User: Which surface of the target, a Clostridium response regulator, does this antibody Fv cover?

Target: MNIFVSDTLQNLKNGLEKRGYSTYNNNNYDVIICDLKGDMLIDKYLKNNKRNTDILIIDSAGKTIEEIENILNIRINDCII

Starting Fv: VH: EVQLLESGPELVRLGASVKVSCKASGYTSPFYFMYWVKQSHGKSLEWIGYIFYHNAKTSYNQKFKGKATLTVDKSSSTAFMHLNSLTSEDSAVYYCARADVNFSPDYKSNYWGQGTSVTVSS VL: DIVMTQAAPSVPVTPGESVSISCRSSKSLLNSRGHYKLYWFLQRPGQSPQLLIYRASNRYSGVPDRFSGSGSGTAFTLRISKVEAEDVGVYYCMQSLGGLLTFGGGTKLDVK

Advisor: It covers a largely hydrophobic stretch from helical Ile76 to terminal Ile81, a patch around Met1 and Tyr21, and charged residues including Arg51, Asp54 and Asp78. H: and L: mark the antibody's heavy and light chains, target residues have no prefix, and numbering is sequential along each chain. All structures here, and the binding outcomes drawn from them, are computed rather than measured.

User: What does H:Y35A do in CDR-H1?

Advisor: It is predicted to impair binding severely. H:Tyr35 rests against Ile81, and with alanine no reliable pose emerges, perhaps because a methyl group leaves that hydrophobic side chain unsupported.

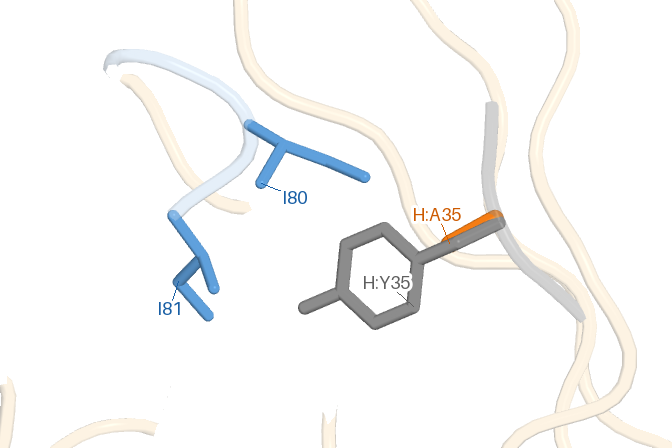
H:Y35A is overlaid on the earlier pose near Ile80 and Ile81, with the old side chain gray, the new orange and target residues blue. In every panel, a dashed line is a polar contact in that particular model; the description keeps to bonds found in a majority of the models.

User: And H:A99D in CDR-H3?

Advisor: This swap is predicted to be neutral and is left out. Alanine has no stable contact, whereas aspartate touches Ile81 and hydrogen-bonds to its backbone. Losing the bond from L:Lys37 to the Asp78 backbone may offset that gain.

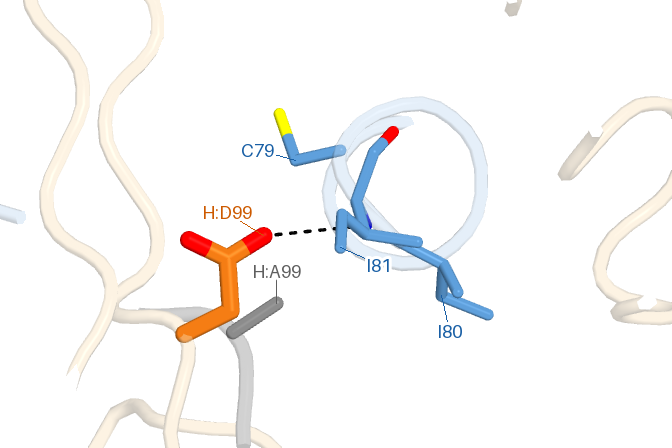
H:A99D is shown with Cys79, Ile80 and Ile81.

User: How does L:R33K in CDR-L1 fare?

Advisor: It scores level with the working design, which stays unchanged. Lysine keeps the salt bridge to Asp78 but stops packing against Arg75, and three hydrogen bonds to the target's backbone disappear elsewhere. Positive charge may be enough here.

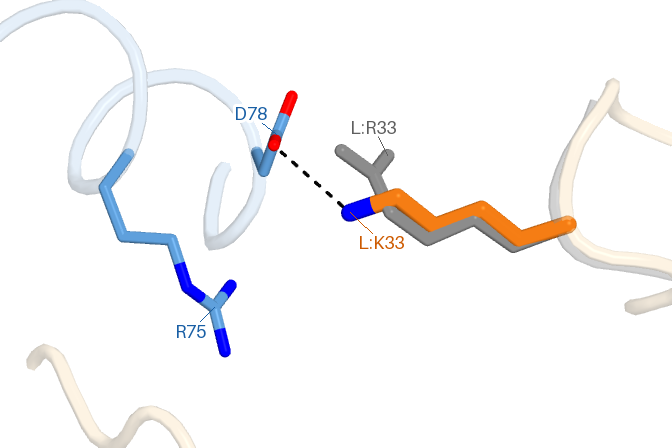
L:R33K appears in the new pose beside Arg75 and Asp78.

User: What about H:F31M with H:F103L?

Advisor: The pair is predicted to be deleterious. H:Phe31 covers Met1, Gly20 and Tyr21, while H:Phe103 nestles among residues including Val31, Leu56 and Ile76. The variant's placement is uncertain; the rings may fill these surfaces better, but neither swap is isolated.

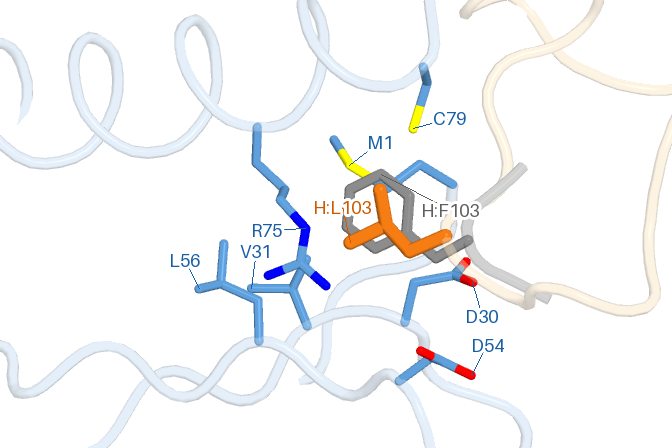
H:F103L is shown with target residues including Val31, Leu56 and Cys79.

User: What happens with H:A99W?

Advisor: It scores far below the working design. A position without steady contact receives the largest side chain, and the model finds no convincing pose. Crowding near the target's tail is a plausible cause.

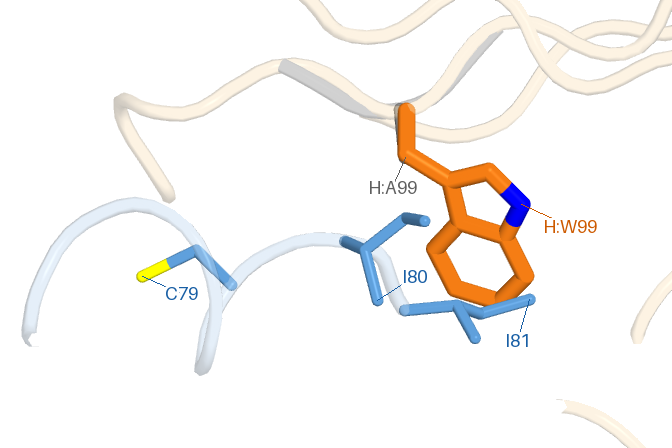
H:A99W is overlaid on the earlier pose near Cys79, Ile80 and Ile81.

User: And H:F52Y in CDR-H2?

Advisor: This is predicted to impair binding. H:Phe52 lies against Ile76, and tyrosine leaves the pose unresolved. Its added hydroxyl may be poorly accommodated beside that nonpolar side chain.

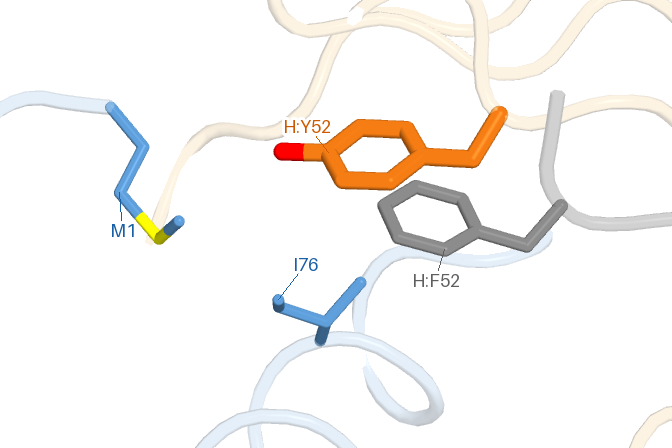
H:F52Y is shown with Met1 and Ile76.

User: What does H:K108W do in CDR-H3?

Advisor: It is predicted to be neutral and is not kept. Either side chain contacts Ile81. H:Ala99 now meets Ile81 too, but L:Lys37 and L:Tyr39 lose hydrogen bonds to the target's backbone, possibly an even trade.

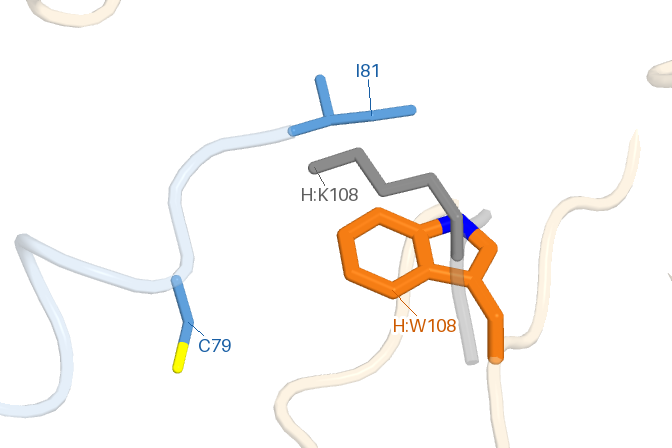
H:K108W appears beside Cys79 and Ile81.

User: How about H:H54I in CDR-H2?

Advisor: The variant scores below the working design. Histidine touches Gly20 and hydrogen-bonds to the Arg19 backbone; isoleucine yields no dependable pose. A branched side chain may fit there less well than a flat ring.

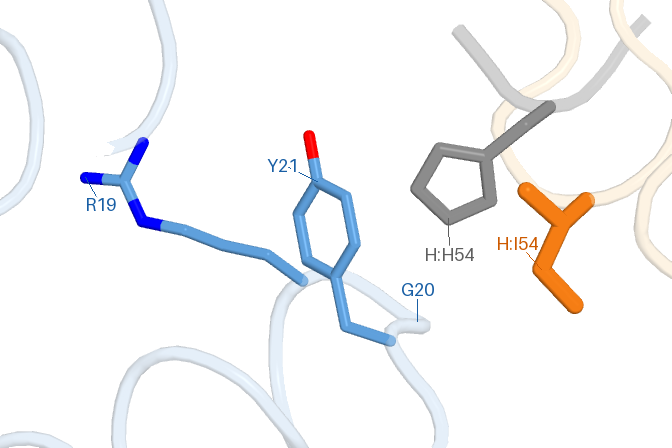
H:H54I is shown with Arg19, Gly20 and Tyr21.

User: And H:F33G in CDR-H1?

Advisor: It is predicted to be deleterious. H:Phe33 spans Ile76 and Ile80, and without it the pose is uncertain. Glycine removes hydrophobic cover and may also loosen the loop.

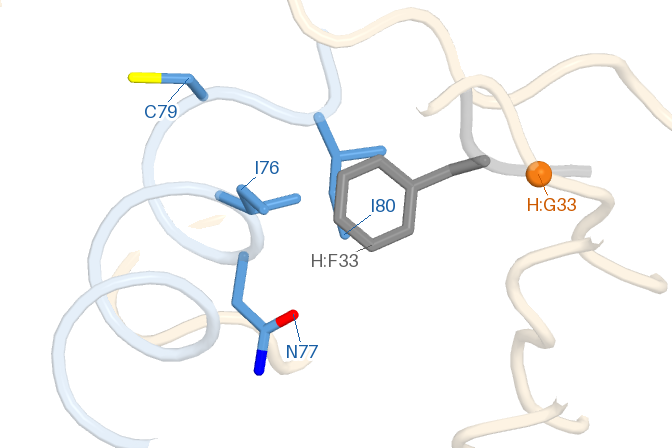
H:F33G is shown with Ile76, Asn77, Cys79 and Ile80.

User: What comes of H:K57D plus H:N102T?

Advisor: They score about the same as the working design, still the starting Fv. Position H:57 in CDR-H2 makes no steady contact either way. In CDR-H3, H:Asn102 grazes Cys79, whereas threonine meets Ile57 in a different pose, with no evident advantage.

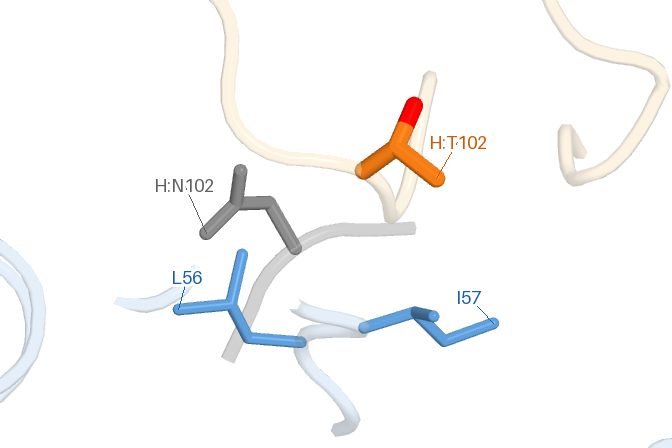
H:N102T appears in the new pose beside Leu56 and Ile57.

User: What about H:S104D and H:P105S in CDR-H3?

Advisor: Together they are predicted to improve binding, and both enter the working design. Proline merely rests against Asp54, while H:Ser105 hydrogen-bonds to it through both backbone and side chain. H:Asp104 keeps serine's contact with Arg51 and adds a complementary charge, though it also sits near the negative Asp54. Either swap could supply the gain.

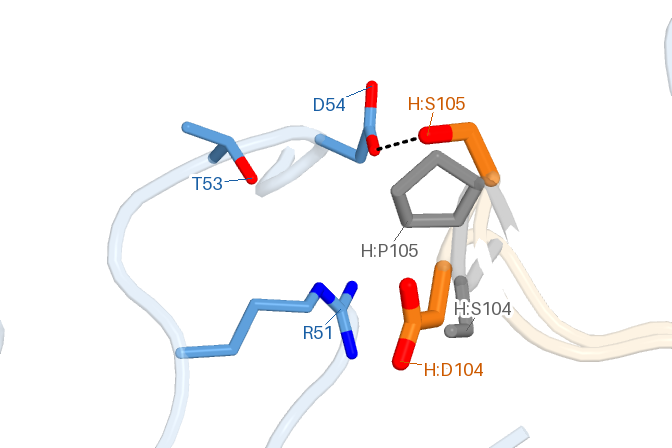
H:S104D and H:P105S are shown with Arg51, Thr53 and Asp54.

User: How does H:H54F fare?

Advisor: It scores above the working design and is carried forward. By now histidine only brushes Arg19, Tyr21 and Glu69, whereas phenylalanine settles against Gly20 and Tyr21. Given the isoleucine result, ring shape seems to matter more than hydrophobicity alone.

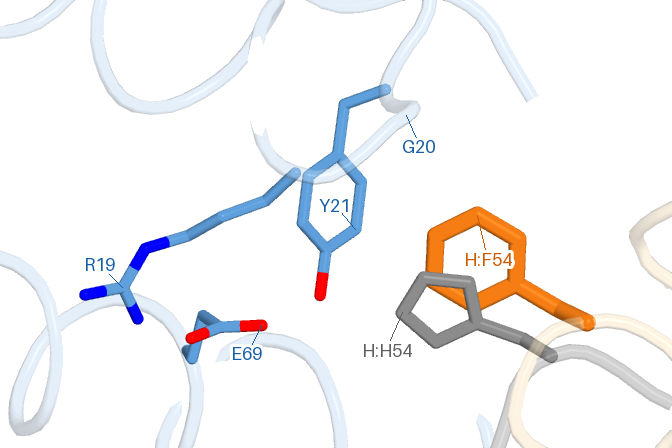
H:H54F is shown with Arg19, Gly20, Tyr21 and Glu69.

User: And L:Y39H in CDR-L1?

Advisor: This swap is predicted to be beneficial and is kept. Histidine retains the Ile81 contact but loses tyrosine's hydrogen bond to that backbone. L:Lys37 gains a salt bridge to Asp78, which may compensate, while packing is lost between L:Arg33 and Asp78 and between L:Leu101 and Ile81.

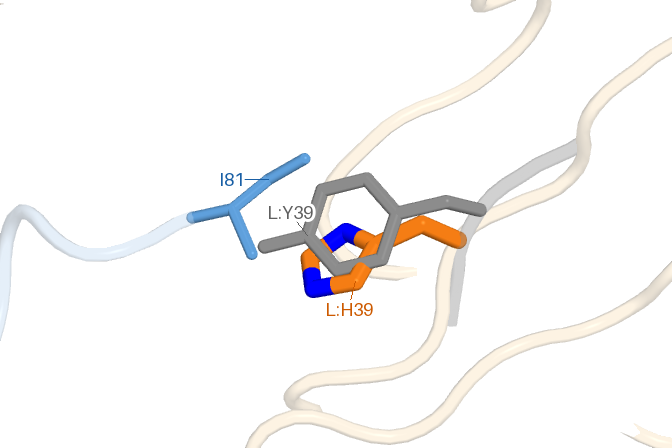
L:Y39H appears beside Ile81.

User: What if H:F31M, H:F33L, H:F103Y and L:L101R come together?

Advisor: They are predicted to impair binding greatly. The pose shifts: H:Tyr103 only skims Met1, H:Met31 scarcely reaches Gly20 and Tyr21, and H:Leu33 keeps Ile80 but loses Ile76 and Cys79. New hydrogen bonds, including those from L:Arg101 in CDR-L3 to Asn77 and the Ile81 backbone, apparently cannot replace the aromatic packing. No single swap can be blamed.

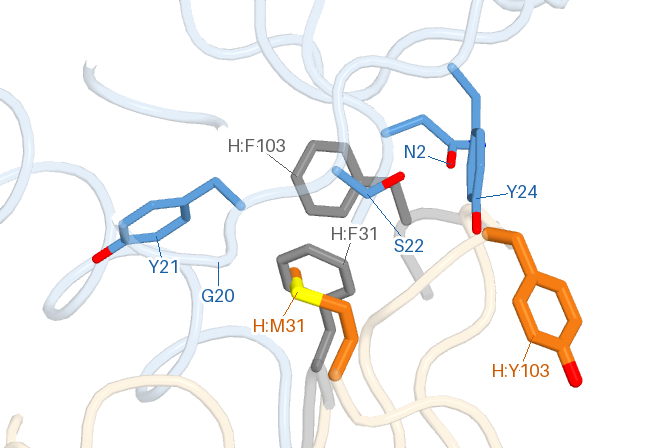
H:F103Y and H:F31M appear in the new pose with Asn2, Gly20, Tyr21, Ser22 and Tyr24.

User: What does H:D100S do in CDR-H3?

Advisor: It scores far below the working design. Aspartate hardly contacts Cys79, yet serine leaves no trustworthy pose. The contacts do not explain this; H:Asp100 might support the loop's shape.

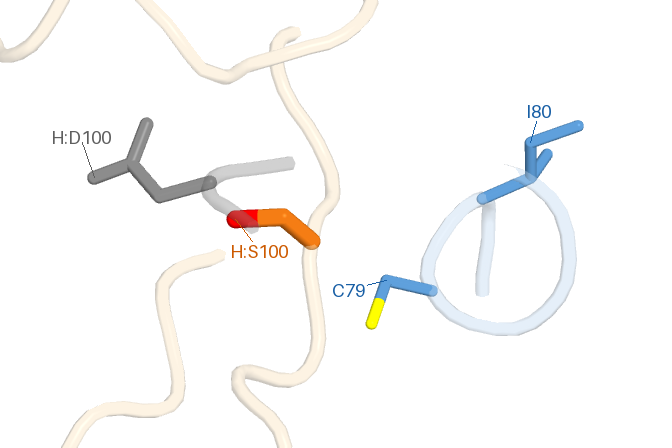
H:D100S is overlaid on the earlier pose near Cys79 and Ile80.

User: How about H:F52L, H:D104S, H:N110S and L:H39Y?

Advisor: The set is predicted to be strongly deleterious. H:Leu52 still meets Ile76, L:Tyr39 still meets Ile81, and position H:110 stays marginal. H:Ser104 largely loses Arg51, and the L:Lys37 salt bridge to Asp78 disappears. These losses may outweigh a new bond from H:Tyr35 to the Ile81 backbone, but the causes cannot be separated.

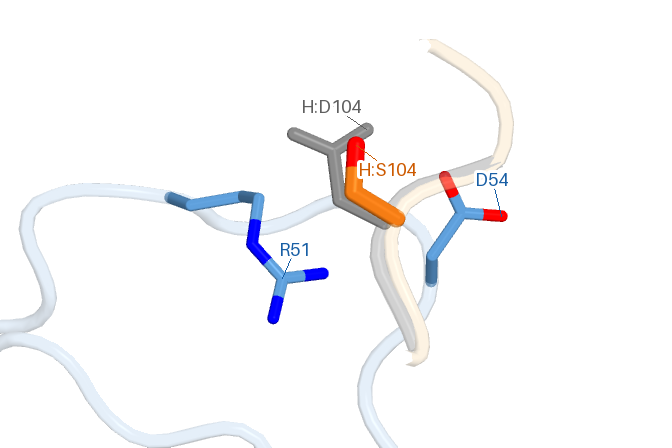
H:D104S is shown with Arg51 and Asp54.

User: And H:S29D, H:F52W, H:A99N and L:H39Y?

Advisor: This combination is predicted to improve binding, and all four join the working design. H:Asn99 packs against Ile81, where alanine only grazes Cys79 and Ile80. H:Trp52 keeps the Ile76 contact, and H:Asp29 in CDR-H1 just reaches Met1. L:Tyr39 and H:Tyr35 hydrogen-bond to the Ile81 backbone, H:Phe31 adds Ser22, and the H:Phe103 backbone bonds to Asp30, although the L:Lys37 salt bridge goes. A closer fit around the tail may help, but the credit belongs to the group.

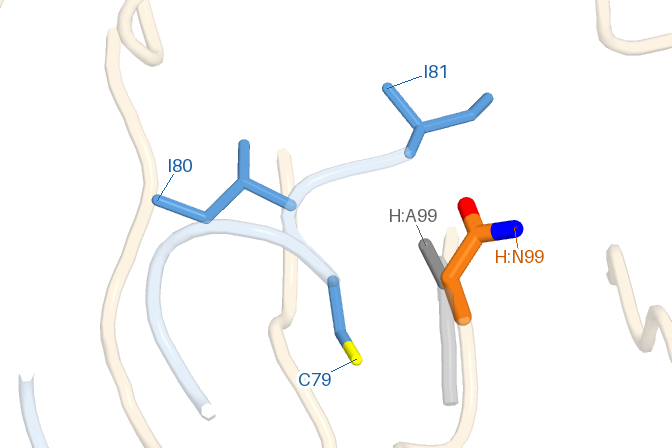
H:A99N is shown with Cys79, Ile80 and Ile81.

User: What about H:Y27I, H:D104E, L:K37W and L:L101V?

Advisor: The variant scores far below the working design. Before the swaps, H:Tyr27 brushes Tyr24, H:Asp104 meets Arg51, L:Lys37 bonds to the Asp78 and Ile81 backbones, and L:Leu101 touches Ile81. No reliable pose follows, so losing lysine's bonds is only one possible cause.

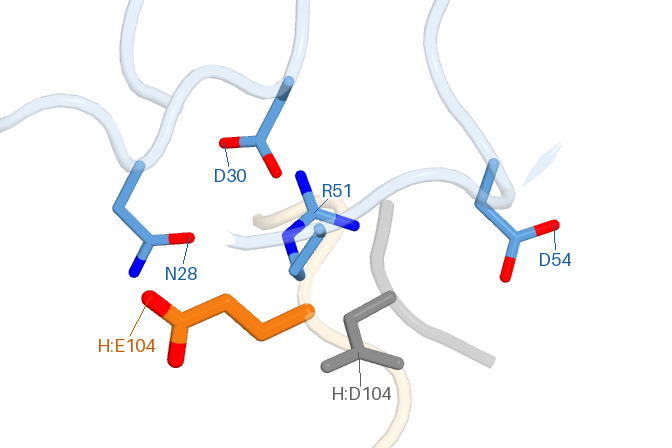
H:D104E is shown with Asn28, Asp30, Arg51 and Asp54.

User: Which design is best overall, and what does this target want?

Advisor: The best carries H:S29D, H:F52W, H:H54F, H:A99N, H:S104D and H:P105S. It scores far above the start, with a confidently predicted interface.

Its sequence: VH: EVQLLESGPELVRLGASVKVSCKASGYTDPFYFMYWVKQSHGKSLEWIGYIWYFNAKTSYNQKFKGKATLTVDKSSSTAFMHLNSLTSEDSAVYYCARNDVNFDSDYKSNYWGQGTSVTVSS VL: DIVMTQAAPSVPVTPGESVSISCRSSKSLLNSRGHYKLYWFLQRPGQSPQLLIYRASNRYSGVPDRFSGSGSGTAFTLRISKVEAEDVGVYYCMQSLGGLLTFGGGTKLDVK

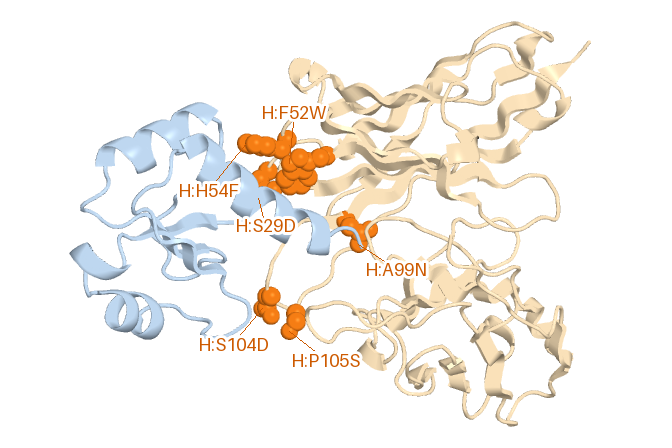
The final complex shows the target in pale blue, the binder in pale orange and the changed side chains as orange spheres.

The predictions favor aromatic cover on the hydrophobic surface: H:Phe33 and H:Trp52 on Ile76, H:Tyr35 on Ile80 and Ile81, and H:Phe54 on Gly20 and Tyr21. H:Phe31 by Met1 and H:Phe103 by Val31 and Leu56 also look important, though that evidence comes from combined swaps.

Around Ile81, they favor packing combined with hydrogen-bond donors, using a modestly sized residue at H:99, lysine at L:37, and tyrosine or histidine at L:39. At the charged edge, they favor H:Asp104 and H:Ser105 as a pair facing Arg51 and Asp54.

They argue against stripping the rings from H:33 or H:35, placing tyrosine at H:52, isoleucine at H:54 or tryptophan at H:99, and trading H:Asp100 for serine, however little it touches the target.